The target was the rubrerythrin diiron-binding domain-containing protein from Desulfuromonadia.

Target sequence: MSESRKSMLDALMLGMEMEKETFDFYVDAAHKTFNPEGRRIFRWLADSEETHYLKLAEIYKALDAGGSWVFYAGSTIELAPPGGEPPVGFETGDVEALRLALEIEQKGIDYFDDLLGKTTDPVGRTMVEALRREEEEHLRVISEKLNFLEGRFS

Starting minibinder sequence: VSDELFAEFFRLRAEFLDVFNEFFASLPFDDDGDDPAPPPEADEFNLERLRELFRRRLRALREIFRAQ

All structures and outcomes below were predicted by computation, and none was tested in the laboratory.

The first variant made the swaps R55D/R57F in helix 2 of the starting binder, which served as the initial reference. R55 had only grazed target K20, whereas R57 had formed a salt bridge with target E50 and rested against Y53. Set against the reference, the variant was predicted to bind more weakly. It could not be placed reliably on the target. Losing the E50 bridge was a plausible cause, though the swaps were not tried separately.

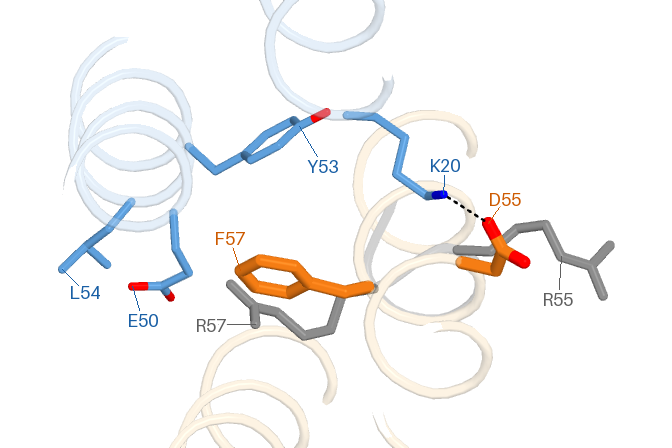
R55D/R57F beside target K20, E50, Y53 and L54, with old side chains in gray, new ones in orange and target residues in blue. Dashes in these pictures mark polar contacts in a single prediction; some don't hold up in repeat predictions, and the text doesn't count them.

F23Y added a hydroxyl to a ring in binder helix 1 that had lain against target V27 and H31. The model's guess was that it weakened binding. The tyrosine hydrogen-bonded to H31, but binder L27 and D43 both lost contact with that histidine, including the D43 hydrogen bond. The new bond apparently displaced more than it supplied.

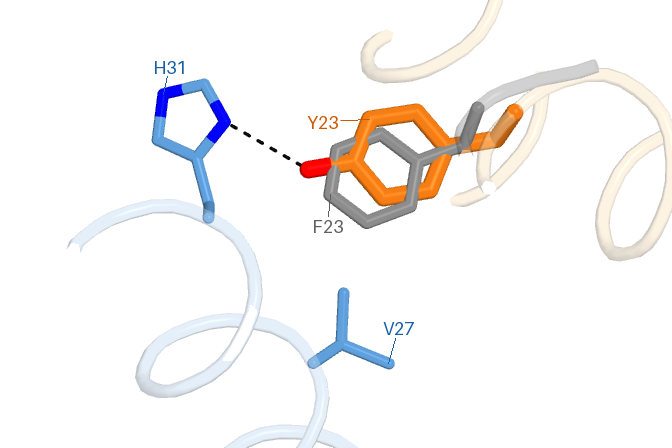
F23Y with target V27 and H31.

L47W/R55Q changed two helix 2 residues: L47, which had packed against target V27 and H31, and R55, at the edge of target K20. With these swaps introduced, the computed verdict was severe impairment of binding. No dependable bound structure emerged. Since R55 made so little contact, crowding by the bulky tryptophan seemed the likelier cause, although a cost from changing R55 could not be excluded.

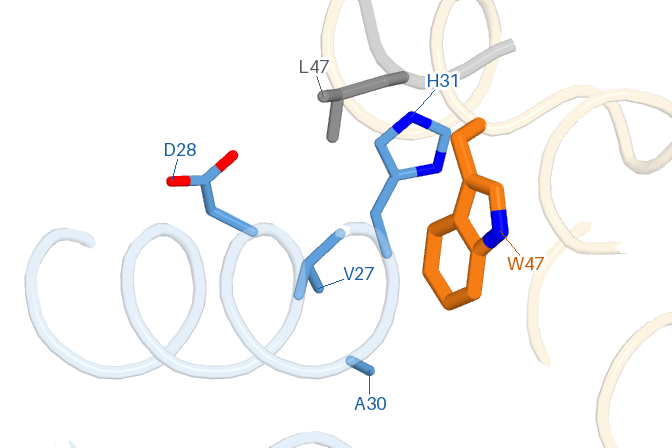
L47W among target V27, D28, A30 and H31.

F24Q put a polar amide in place of a helix 1 ring that had nestled against target A30, R39 and R43. The variant's predicted binding fell far short of the reference, and its position on the target was uncertain. Glutamine probably could not replace the broad, flat surface that a ring offers to an alanine and to long arginine side chains.

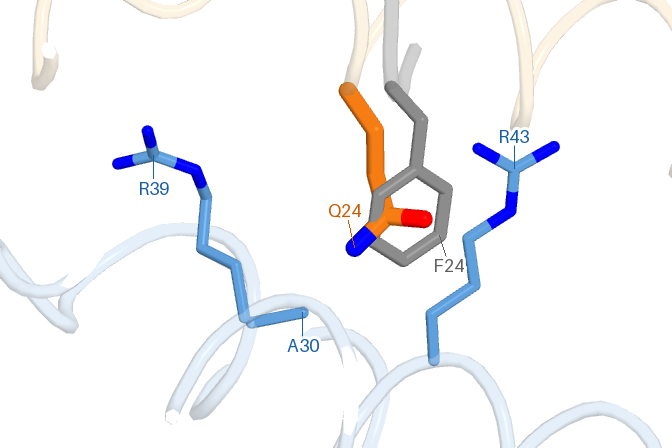
F24Q with target A30, R39 and R43.

F54R replaced a helix 2 ring that had touched target K20, F23 and Y53. What this did to modelled binding was reduce it. The arginine kept K20 and formed a salt bridge with target D24, but left both aromatic residues. Binder L47 and L58 also lost contacts, while F10 and L61 gained some. The new charge pair seemed a poor exchange for aromatic packing.

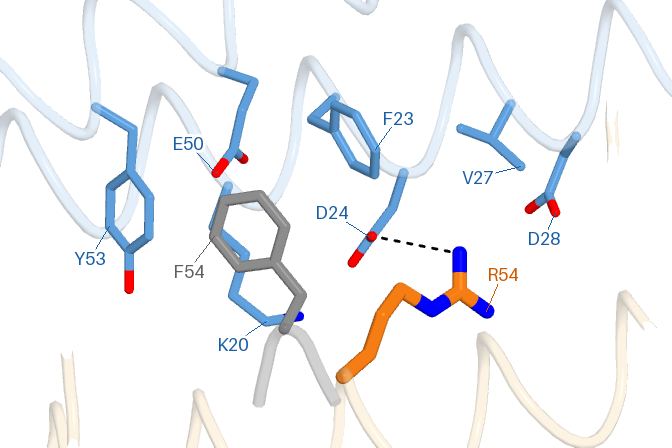
F54R among target K20, F23, D24, V27, D28, E50 and Y53.

F6Y/F54L altered that same ring along with binder F6, which had leaned on target K61 from helix 1. Here the swaps lowered predicted binding. There was no trustworthy complex from which to read new contacts. Leucine may have been too small to span target F23 and Y53, consistent with a need for a ring at binder position 54, but the tyrosine's share was unknown.

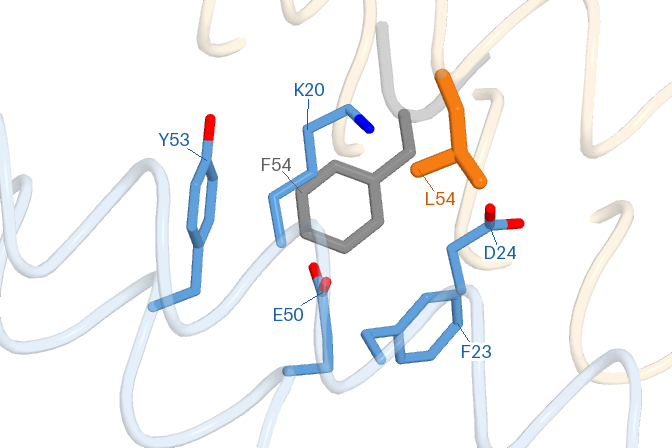
F54L with target K20, F23, D24, E50 and Y53.

F24L/Q68M changed the binder ring beside target A30, R39 and R43, plus the terminal glutamine that had hydrogen-bonded to target D64. Compared with the reference, this variant was expected to bind far more weakly. Its binding geometry remained unresolved. Taken with F24Q, it suggested that position 24 needed size or aromatic character as well as hydrophobicity, though losing the glutamine could also have mattered.

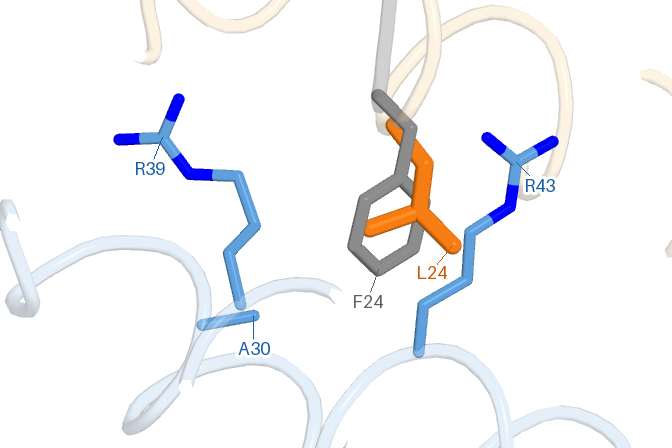
F24L near target A30, R39 and R43, with the variant laid onto the earlier design's pose.

P28Y/R62N replaced a loop proline, which had made a backbone hydrogen bond with target R39, and a helix 2 arginine paired with target E17. The prediction was that binding weakened greatly. No convincing bound arrangement was found. Asparagine, short and neutral, could not have kept the salt bridge, and removing proline may have loosened the loop, but neither effect was isolated.

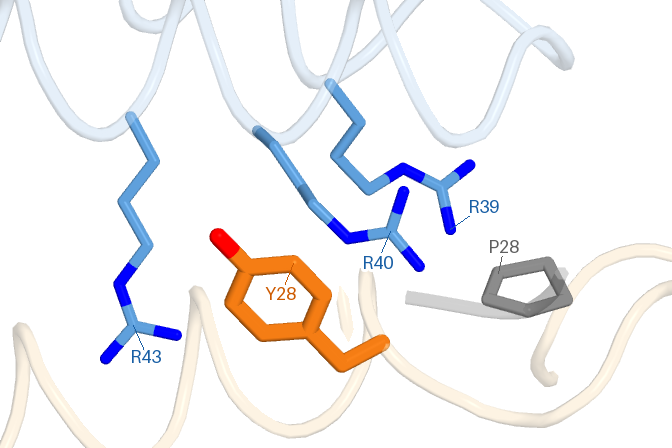
P28Y near target R39, R40 and R43, with the variant overlaid on the earlier design's pose.

F6W enlarged the helix 1 ring whose only steady partner had been target K61. With this swap, the computed verdict for binding was improvement, and the variant became the reference. Tryptophan reached target A57 and Y60 while retaining K61. Binder F10 picked up target L54 and binder L61 picked up target M13, although binder L58 lost its backbone hydrogen bond with target Y53. The wider ring probably covered this patch more fully.

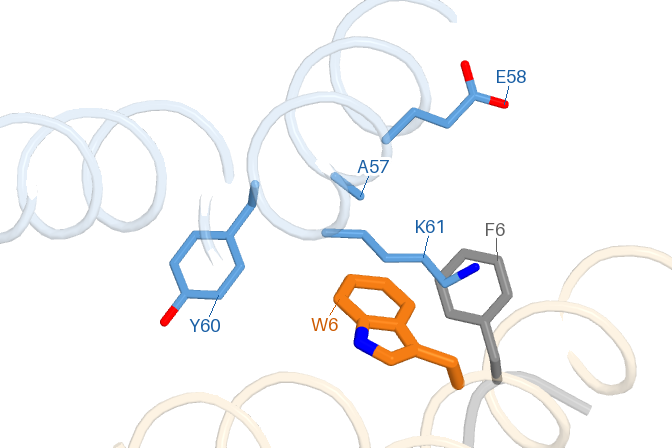
F6W beside target A57, E58, Y60 and K61.

On that background, D31E/F65R changed a loop aspartate that had brushed target P36 and a helix 2 ring lying against target D10, M13 and Y60. The variant outperformed the reference in predicted binding, and both swaps were carried forward. R65 formed a salt bridge with target D10 and still lay against Y60, while binder E31 made no lasting contact. Giving the acidic D10 a positive partner was the likeliest explanation, although F65R was never tried alone.

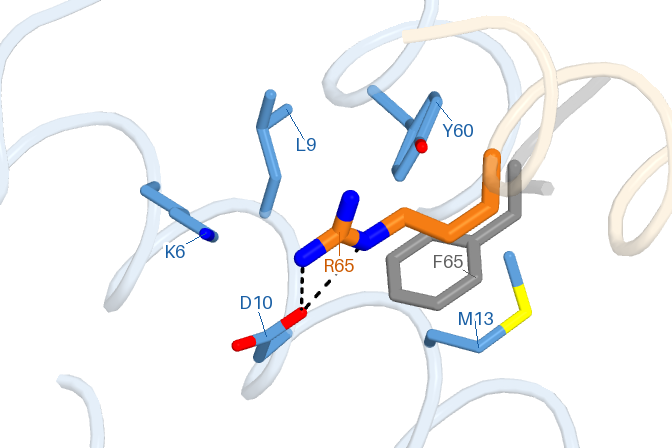
F65R among target K6, L9, D10, M13 and Y60.

R13A/L50I trimmed a helix 1 arginine that had bridged to target E50 and touched L54, and reshaped a helix 2 leucine lying on target F23. The modelled effect on binding was essentially nothing, so the reference stood. Alanine scarcely reached L54, and isoleucine kept the F23 contact. The bridge from R13 thus looked dispensable, perhaps because binder R57 also paired with E50, or because other small shifts compensated.

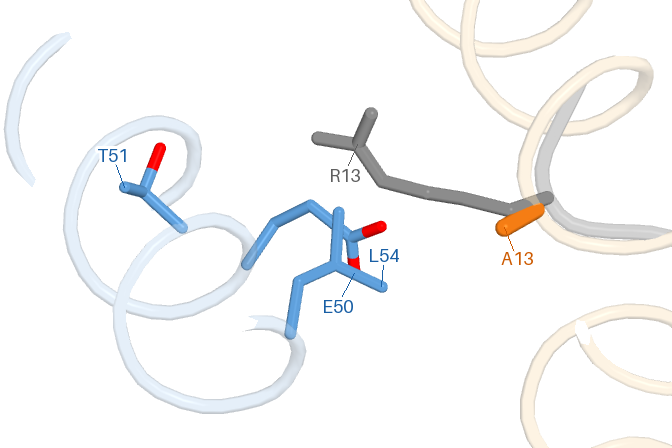
R13A with target E50, T51 and L54.

F24W/L58M changed the binder ring against target A30, R39 and R43, and a helix 2 leucine that in this reference touched target E17 and made a backbone hydrogen bond with Y53. Here the pair raised predicted binding, and the variant became the reference. W24 rested on target A30 and R43, while M58 stretched across target E17, K20 and Y53. Binder F20 and N21 lost their contacts with R43. The result fitted a preference for an aromatic residue at position 24, but the flexible methionine's wider packing could equally have supplied the gain.

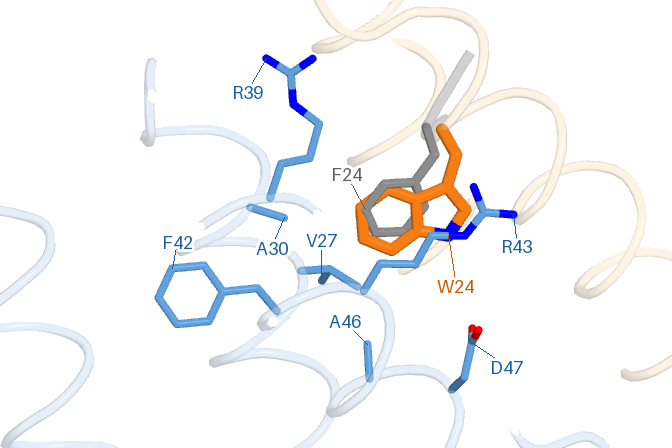
F24W among target V27, A30, R39, F42, R43, A46 and D47.

P28M replaced the loop proline that had a backbone hydrogen bond with target R39. Variant and reference were predicted to bind about equally, and the swap was not kept. Methionine lay along target R39, R40 and R43 without that bond, so added packing may have offset its loss. Proline appeared not to be essential, which pointed to the tyrosine or R62N as the trouble in P28Y/R62N.

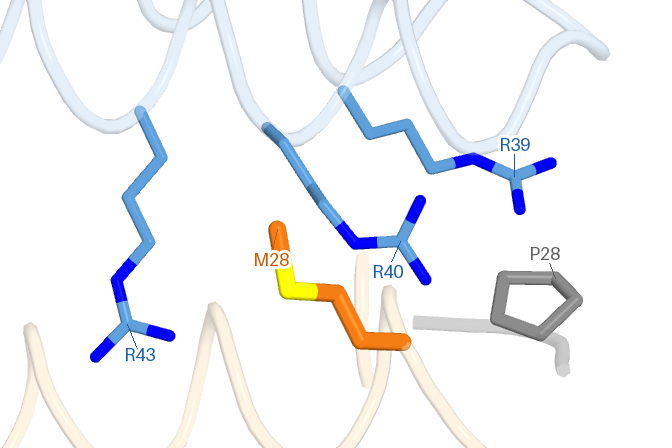
P28M near target R39, R40 and R43, with the old binder laid onto the new pose.

L27V/F54R shortened a loop leucine that had touched target H31 and R39, and replaced the ring then contacting target K20, F23, E50 and Y53. The model's estimate was that binding weakened sharply. R54 bridged to target D24 and E50 and touched K20 and F23, but not Y53. The valine had no steady partner, binder P28 lost its hydrogen bond, and binder L50 left target F23. Salt bridges again seemed unable to replace the ring, and the shorter loop residue probably added to the cost.

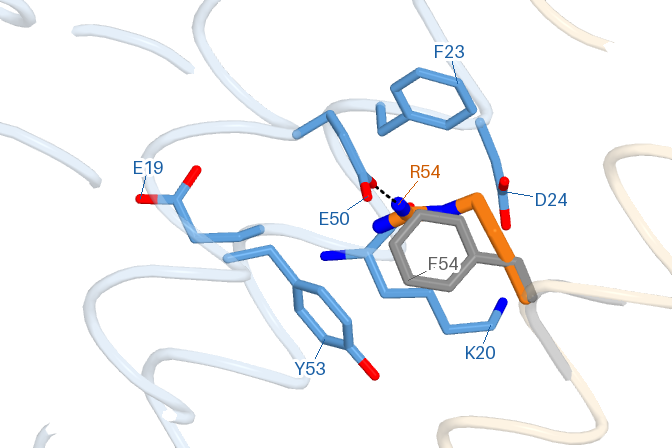
F54R with target E19, K20, F23, D24, E50 and Y53.

D3E/D30S changed a helix 1 aspartate with no regular target contact and a loop aspartate resting on target P36. The variant's computed binding paralleled the reference, which was retained. Binder E3 remained unengaged and S30 still touched P36, suggesting that this contact did not need a negative charge.

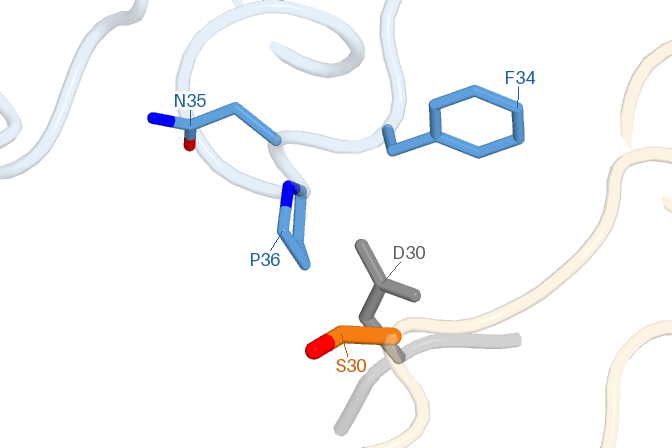
D30S beside target F34, N35 and P36.

F16I/L17R altered neighbors in helix 1: F16 had packed against target F23 and E50, while L17 had just skimmed E50. With these swaps in place, the predicted verdict for binding was impairment. R17 formed a salt bridge with target D47, but I16 lost F23 and hardly reached E50, and the bridge from binder R13 to E50 disappeared. Once more, a new charge pair apparently failed to make up for a ring removed from target F23.

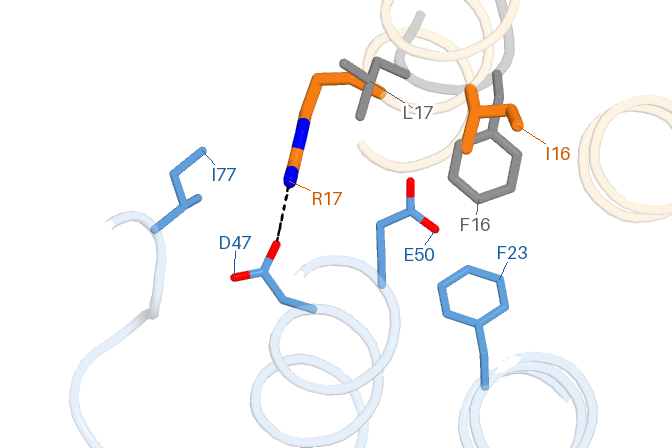
F16I/L17R with target F23, D47, E50 and I77.

The best design overall carried F6W/F24W/D31E/L58M/F65R. It had a confidently modelled interface and was predicted to bind far better than the starting binder.

Final sequence: VSDELWAEFFRLRAEFLDVFNEFWASLPFDEDGDDPAPPPEADEFNLERLRELFRRRMRALREIRRAQ

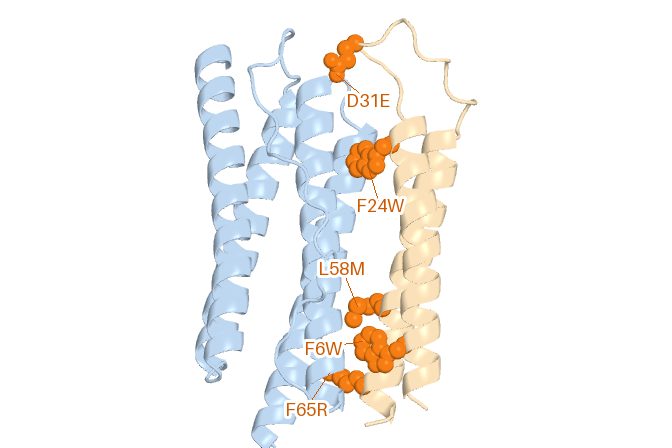
The final complex, with the target in pale blue, the binder in pale orange and the side chains of F6W/F24W/D31E/L58M/F65R as orange spheres.

The predictions favored a binder that laid large aromatic side chains along the target's helices. That meant phenylalanines at binder positions 16 and 54 around target F23, tryptophan at 6 against target A57, Y60 and K61, and a ring at 24 against target A30 and R43. Tryptophan at 24 was favored together with methionine at 58. Around target H31, the preferred arrangement kept binder F23, L27, D43 and L47. Binder arginines at 51, 57, 62 and 65 matched target D28, E50, E17 and D10, respectively, although their individual contributions were not established.

Binder positions 3, 13, 28, 30 and 50 tolerated at least one swap with little predicted effect. The predictions argued against smaller, nonaromatic residues at 24 and tyrosine at 23, and, less certainly because the swaps came in pairs, against extra bulk at 47, a shorter residue at 27 and removal of R57 or R62. They consistently disfavored variants that gave up a ring at 16 or 54, even when a new salt bridge was gained.